# Minibinder design against ribosomal RNA large subunit methyltransferase H

The target was ribosomal RNA large subunit methyltransferase H from a bacterial candidate phylum.

Target sequence: MNINIIQIGKTKASFIRDAEHEYMKRLRPYAKINVITIKDSEKGDIKRIKEEEGRSLSAALNKLPADSIVIALDENGREFTSPQLAGYIGKKIDIGLQNITFIIGGCYGLADFVLTSAELKLSFSKLTFTHELIRPFLYEQLYRCFTLIKGKKYHY

Starting binder sequence: QDEPEEEESIEEMDRLLEEVEARIDEFRRELASGGGSDEDRDRLRDRLESLEMLLEIFKQYFDEFERRRRRRARRRRHQ

This is the structural model for those sequences.
Amino acid sequence: MNINIIQIGKTKASFIRDAEHEYMKRLRPYAKINVITIKDSEKGDIKRIKEEEGRSLSAALNKLPADSIVIALDENGREFTSPQLAGYIGKKIDIGLQNITFIIGGCYGLADFVLTSAELKLSFSKLTFTHELIRPFLYEQLYRCFTLIKGKKYHY
Amino acid sequence: QDEPEEEESIEEMDRLLEEVEARIDEFRRELASGGGSDEDRDRLRDRLESLEMLLEIFKQYFDEFERRRRRRARRRRHQ
């Protein structure tokens, strides 16, 4: 199982980077994690930044295997508990899907054309998270999901 | 800038930790009130568990960062 993560910009805070690396290590037994970091846009107004970042995200998506399911992180998306998300991912694994791709926008979020292209728009909370917290939260959620999926396969 | 200034980075770290702590407190209060549907409470409990795990890891690495900073500051004062 390959988990692809396409994100805008690098993590600036060192303790967040350390937490991300910790979860990447914990995820290694469950999935091959591929992280693609796209340079954030610093030019123009918010609309232009989102559009430019969106085009770069779409270009990166087009280079991935065609059978990848695309999940966009969006505060207005559907909320899942960890068991619900594990159920969703587990079903995709069961039907033989090899690639799941998460896309994470920059500080201003994802352009609408990127959101409409995703199979699922996922929200972690109705709470407003700062951009810096979304990534480590995603990794923690993925780790929890895979432990639940593996736990379901352990029964006698 | 390749590297942010340490003091700015510390302020940002503190702000992020306080945000996570405040949200955890909010979820704990919401659960204690007994309001909402069973599904709503399940979501809150699940989010609370995730935030608690993140906070624990963030604090671990933040404490390490602070210890390194304090050692450097002490050396410079004693020279």

Nothing was measured in the lab: all structures were predicted, and each effect was judged by a prediction model's score for the interface.

## 1. Position 53

The first replacement was methionine 53 to glycine, in the binder's second helix, where Met53 had grazed target Tyr23, Glu140 and Arg144. The variant was superior to the starting design by the score and became the reference. Gly53 kept only a faint contact with target Tyr23, and binder Glu5 gained a salt bridge to target Arg17. Removing a long, little-used side chain may have let the helix settle more comfortably.

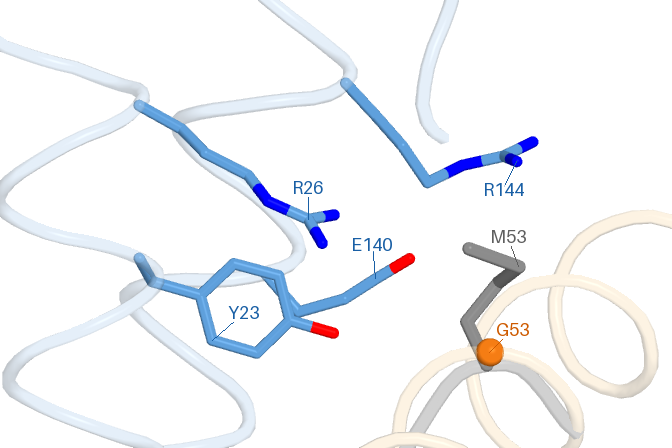
Methionine 53 to glycine near target Tyr23, Arg26, Glu140 and Arg144, with the old side chain gray, the new residue orange and the target blue. Dashes in these pictures mark polar contacts in a single prediction; the text goes by what most predictions agree on, which may be fewer bonds.

## 2. Positions 5, 19 and 51

This variant combined glutamate 5 to aspartate, glutamate 19 to aspartate and leucine 51 to isoleucine. On the first helix, Glu5 had paired with target Arg17 and Glu19 had rested on target Leu133; on the second, Leu51 had met target Phe129 and Phe137. The predicted effect was strongly negative, and the reference stood. No reliable binding arrangement emerged, so the shorter acids and the altered branching could not be assessed separately.

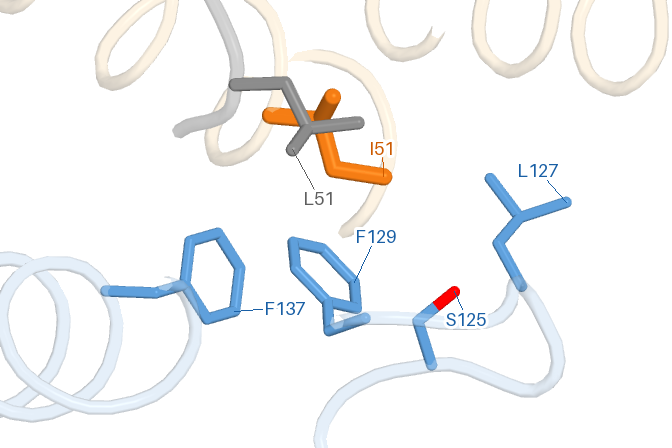
Leucine 51 to isoleucine, with target Leu127, Phe129 and Phe137.

## 3. Positions 5, 23 and 54

The replacements were glutamate 5 to arginine, arginine 23 to glutamate and leucine 54 to valine. Glu5 had bridged to target Arg17, binder Arg23 had engaged target Leu127 and the Thr128 backbone, and Leu54 had sat against target Tyr23, Pro136 and Phe137. The variant was far inferior by the score and was dropped. Arg5 found no lasting partner, and Glu23 kept only target Leu127. Val54 touched target Phe137 and Glu140 but lost Tyr23 and Pro136. Valine may have been too short, though its effect was not isolated.

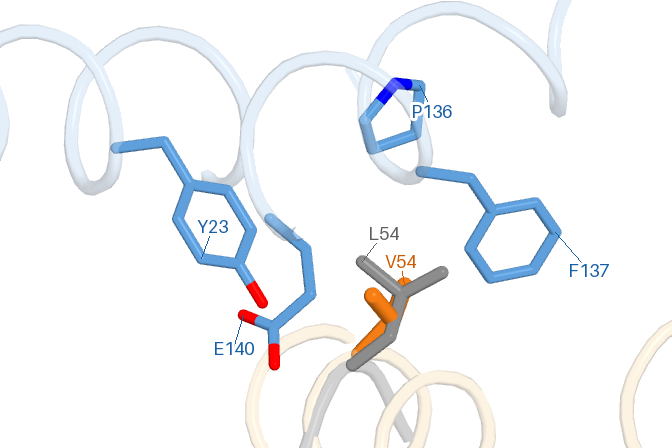
Leucine 54 to valine, with target Tyr23, Pro136, Phe137 and Glu140.

## 4. Positions 15, 47 and 54

Arginine 15 to asparagine accompanied arginine 47 to tryptophan and leucine 54 to tyrosine. Arg15 had brushed target Thr130, Arg47 had hydrogen-bonded to the target backbone at Phe80 and Phe124, and Leu54 had met target Tyr23, Pro136 and Phe137. The combination was predicted to diminish binding and was not kept. Asn15 made no steady contact, Trp47 lay on target Lys126 and Leu127, and Tyr54 exchanged target Tyr23 for Leu133. Binder Val20 and Arg23 also changed partners, suggesting that the added bulk shifted the helices.

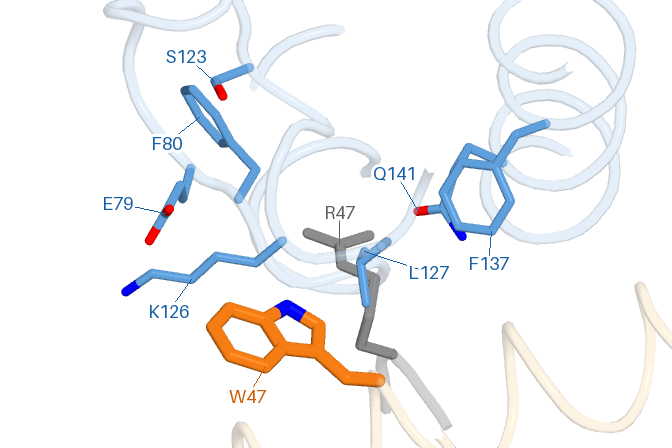
Arginine 47 to tryptophan, with target Phe80, Lys126, Leu127 and Phe137.

## 5. Position 5

Glutamate 5 to glutamine neutralized the residue that paired with target Arg17. The predicted effect was negligible, and the reference stayed. Gln5 had no stable target contact, so the salt bridge apparently contributed little.

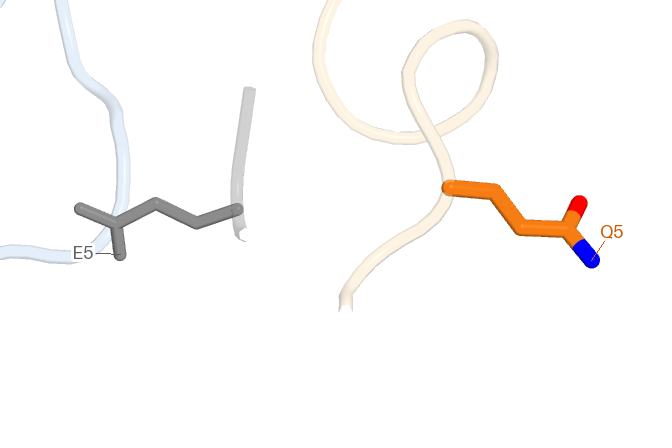
Glutamate 5 to glutamine, with the old binder laid onto the new pose and no target residue near enough to draw.

## 6. Position 54

Leucine 54 to arginine changed the side chain lying against target Tyr23, Pro136 and Phe137. Predicted binding was sharply diminished, and the variant was rejected. The model could not place the binder with confidence. A long, charged side chain was probably a poor match for a nonpolar site that leucine filled well.

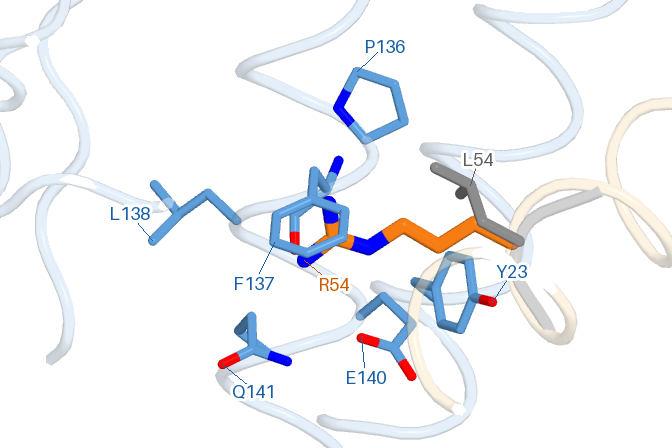
Leucine 54 to arginine, laid onto the earlier pose, with target Tyr23, Pro136, Phe137 and Glu140.

## 7. Positions 5, 16 and 54

This variant joined glutamate 5 to leucine, leucine 16 to valine and leucine 54 to alanine. Glu5 had paired with target Arg17; Leu16, on the first helix, had touched target Phe15, Ile16 and Leu133; and Leu54 had covered target Tyr23, Pro136 and Phe137. By the score it was far inferior, leaving the reference in place. No dependable pose was found. Shortening two central leucines together plausibly removed too much nonpolar packing.

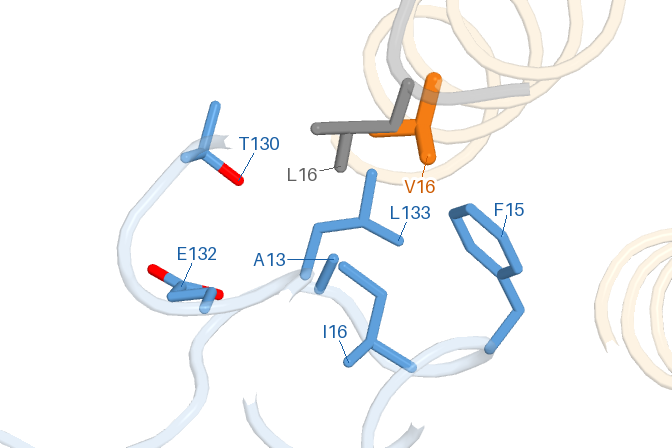
Leucine 16 to valine, with target Phe15, Ile16 and Leu133.

## 8. Position 15

Arginine 15 to alanine trimmed a first-helix residue that only skimmed target Thr130. The variant was level with the reference by the score and was not adopted. Ala15 made no steady contact, and the salt bridge from binder Glu5 disappeared; both positions seemed peripheral.

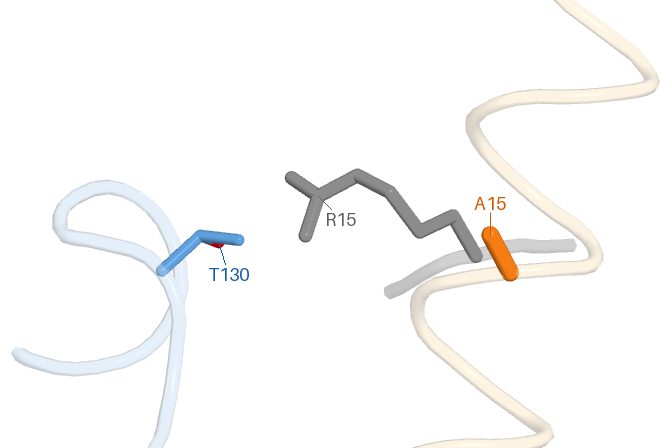
Arginine 15 to alanine, with target Thr130.

## 9. Position 58

Phenylalanine 58 to methionine altered a second-helix residue touching target Phe15, Ile16, Ala19, Leu133 and Pro136. The replacement was predicted to boost binding, and the variant became the reference. Met58 kept target Phe15, Ile16 and Leu133. Binder Glu8 and Glu19 gained hydrogen bonds to target Ser14 and Thr130, respectively, while binder Ser50 lost its bond to target Glu140. A slimmer, flexible side chain may have seated the helices better despite touching fewer residues.

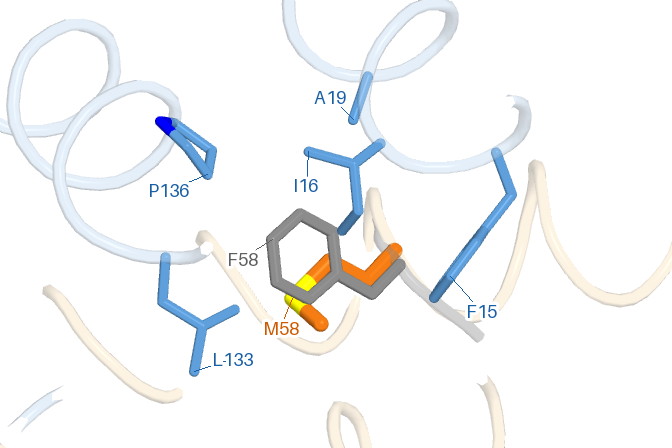
Phenylalanine 58 to methionine, with target Phe15, Ile16, Ala19, Leu133 and Pro136.

## 10. Positions 8, 47 and 61

The replacements were glutamate 8 to arginine, arginine 47 to threonine and tyrosine 61 to leucine. Glu8 had bonded to target Ser14, and Arg47 to the target backbone at Phe80 and Phe124. Tyr61, on the second helix, had lain on target Phe15, Asp18 and Ala19 and hydrogen-bonded to Glu22. The predicted effect was positive, and all three were carried into a new reference. Arg8 had no lasting contact, Thr47 met target Leu127, and Leu61 kept target Phe15, Asp18 and Ala19. Binder Arg23 gained contacts with target Thr128 and Phe129. Better packing may have outweighed the lost hydrogen bonds, but no single replacement could be credited.

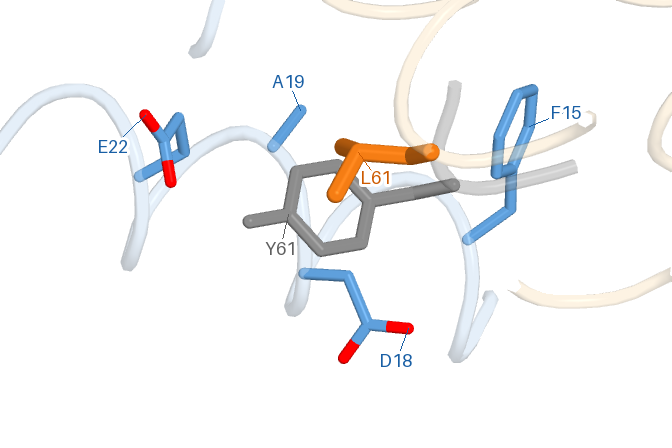
Tyrosine 61 to leucine, with target Phe15, Asp18, Ala19 and Glu22.

## 11. Position 79

Glutamine 79 to aspartate changed the binder's last residue, which had no steady target contact. The predicted effect was neutral, and the reference was retained. Asp79 also stayed clear of the target, which probably explained the result.

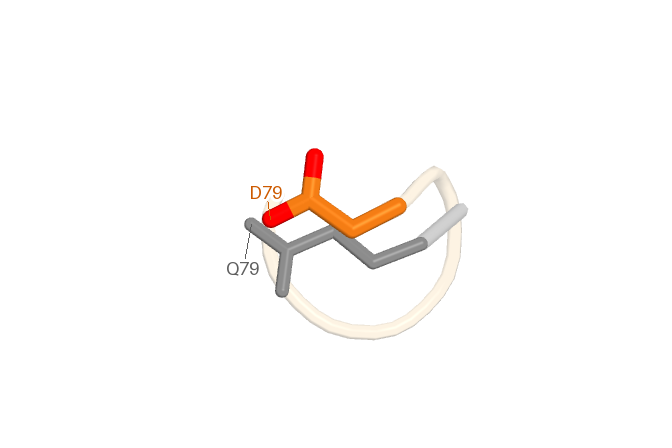
Glutamine 79 to aspartate, with no target residue near enough to draw.

## 12. Position 23

Arginine 23 to glutamate reversed the charge of a binder residue touching the target loop region from Leu127 to Phe129. Predicted binding was essentially unchanged, so Arg23 stayed. Glu23 packed along the same stretch and hydrogen-bonded to target Thr128 and the Phe129 backbone. The site seemed to accept a long polar side chain of either charge, making this replacement an unlikely main cause of the loss in variant 3.

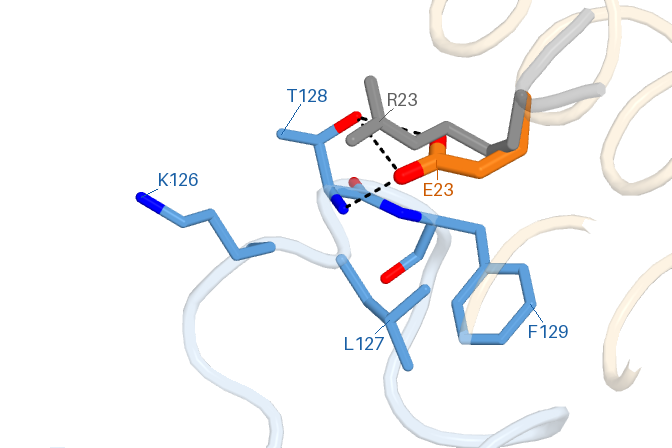
Arginine 23 to glutamate, with target Leu127, Thr128 and Phe129.

## 13. Position 46

Aspartate 46 to serine shortened a second-helix residue that touched target Thr81, hydrogen-bonded to Ser82 and formed a salt bridge with Arg144. The score was about the same, and the reference stood. Ser46 kept target Thr81 and the Ser82 hydrogen bonds but lost Arg144, suggesting that the charge was dispensable.

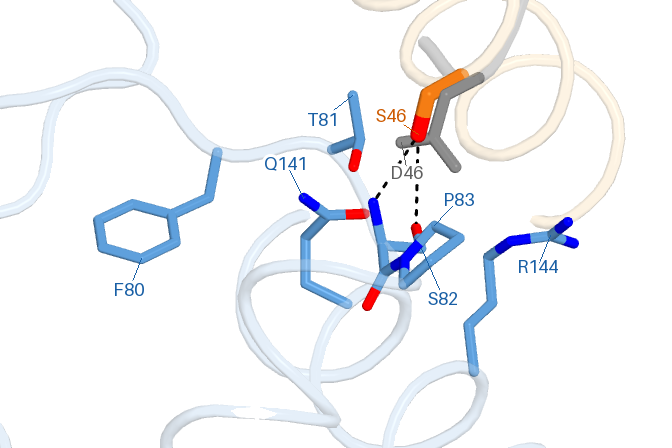
Aspartate 46 to serine, with target Thr81, Ser82 and Arg144.

## 14. Position 16

Leucine 16 to phenylalanine enlarged a residue set against target Phe15, Ile16, Glu132 and Leu133. The variant was neither superior nor inferior by the score and was not kept. Phe16 preserved those contacts and added target Ala13, while binder Phe62 lost target Phe15. There appeared to be room for a ring but no net benefit.

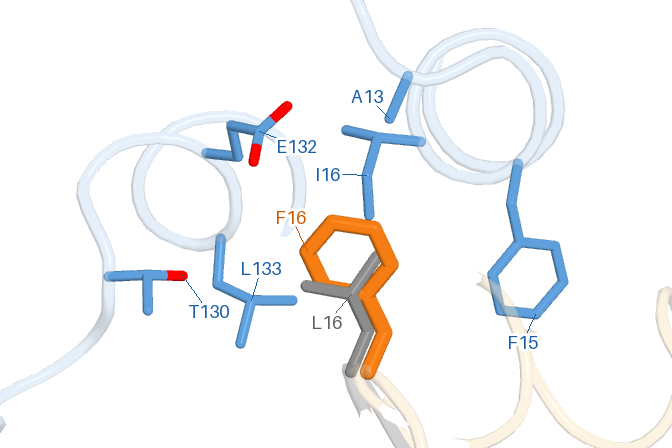
Leucine 16 to phenylalanine, with target Ala13, Phe15, Ile16, Glu132 and Leu133.

## 15. Positions 43, 51 and 57

Arginine 43 to leucine, leucine 51 to isoleucine and isoleucine 57 to glutamate all fell on the second helix. Arg43 had paired with target Glu79, Leu51 had met target Leu127, Phe129 and Phe137, and Ile57 had rested on target Glu22, Tyr23 and Arg26. The predicted effect was strongly negative, and the variant was discarded. Leu43 could not form the salt bridge, and Ile51 lost target Phe129. Glu57 paired with target Arg26 but sat near the like-charged Glu22. Any of these could have contributed; Ile51 had also appeared in the much weaker-scoring variant 2.

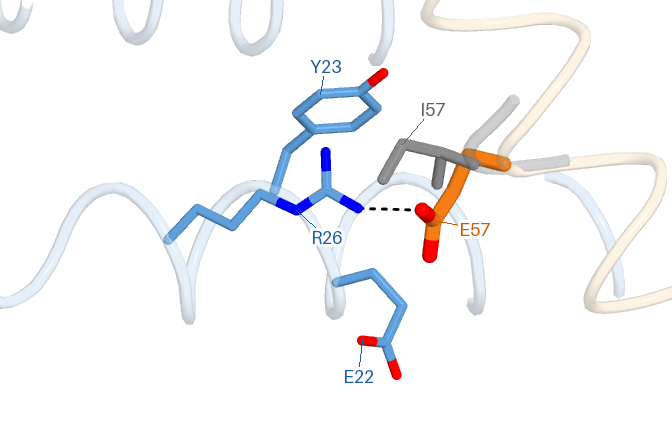
Isoleucine 57 to glutamate, with target Glu22, Tyr23 and Arg26.

## 16. Position 49

Glutamate 49 to glutamine removed the charge from a second-helix residue paired with target Arg144. Predicted binding hardly moved, and Glu49 was retained. Gln49 hydrogen-bonded to and lay against the same arginine, apparently an adequate substitute.

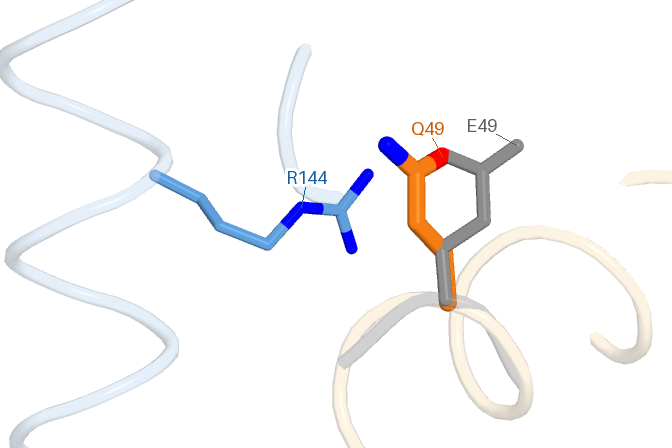
Glutamate 49 to glutamine, with target Arg144.

## 17. Position 58

Methionine 58 to tryptophan enlarged a side chain touching target Phe15 and Leu133. The variant was inferior by the score and was not adopted. Trp58 added target Ala19 and a hydrogen bond to the Phe15 backbone, but binder Glu12 lost target Ala13 and binder Leu16 lost target Glu132. As with phenylalanine, a rigid ring here may have kept the first helix from its best position.

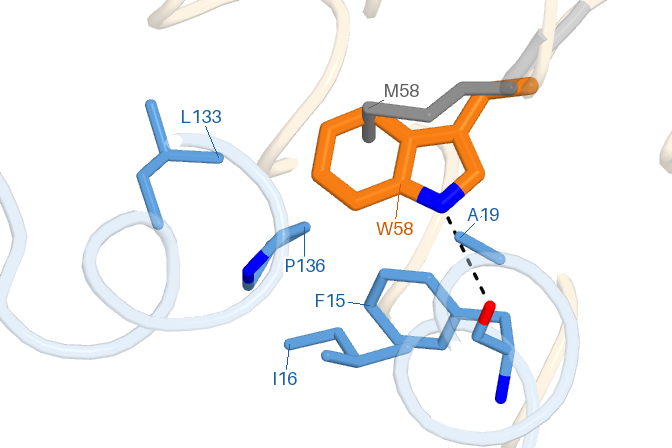
Methionine 58 to tryptophan, with target Phe15, Ala19 and Leu133.

## The resulting design and what the target favored

The best design was variant 10, carrying Arg8, Thr47, Gly53, Met58 and Leu61. It was far superior to the start by the score, with a confidently predicted interface.

Final binder sequence: QDEPEEERSIEEMDRLLEEVEARIDEFRRELASGGGSDEDRDRLRDTLESLEGLLEIMKQLFDEFERRRRRRARRRRHQ

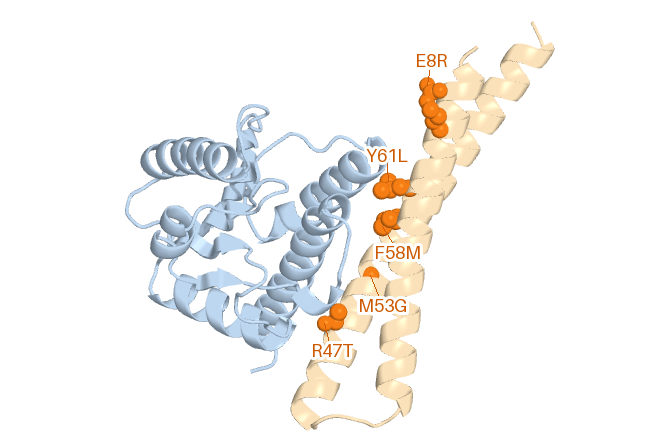
The whole final complex, with the target pale blue, the binder pale orange and side chains differing from the start as orange spheres.

The predictions favored a nonpolar core of moderately sized side chains. Binder Leu16, Met58 and Leu61 gathered around target Phe15, while binder Leu51 and Leu54 covered the patch around target Phe137. Every variant altering position 51 or 54 scored lower, although only Arg54 was tested alone. Position 58 favored methionine over aromatic rings, whereas position 16 accepted phenylalanine. Glycine was preferred to methionine at 53, and threonine at 47 and leucine at 61 were supported only in combination.

The polar rim was more forgiving: binder position 23 took either charge, and 46 and 49 each accepted a neutral hydrogen-bonding residue. Positions 5, 15 and 79 seemed to matter little. Arg43 and Ile57 were the safer choices, on evidence from one combined variant. Overall, the predictions argued against charge at 54, shortened core leucines and bulky rings at 58, and they did not reward extra contacts for their own sake.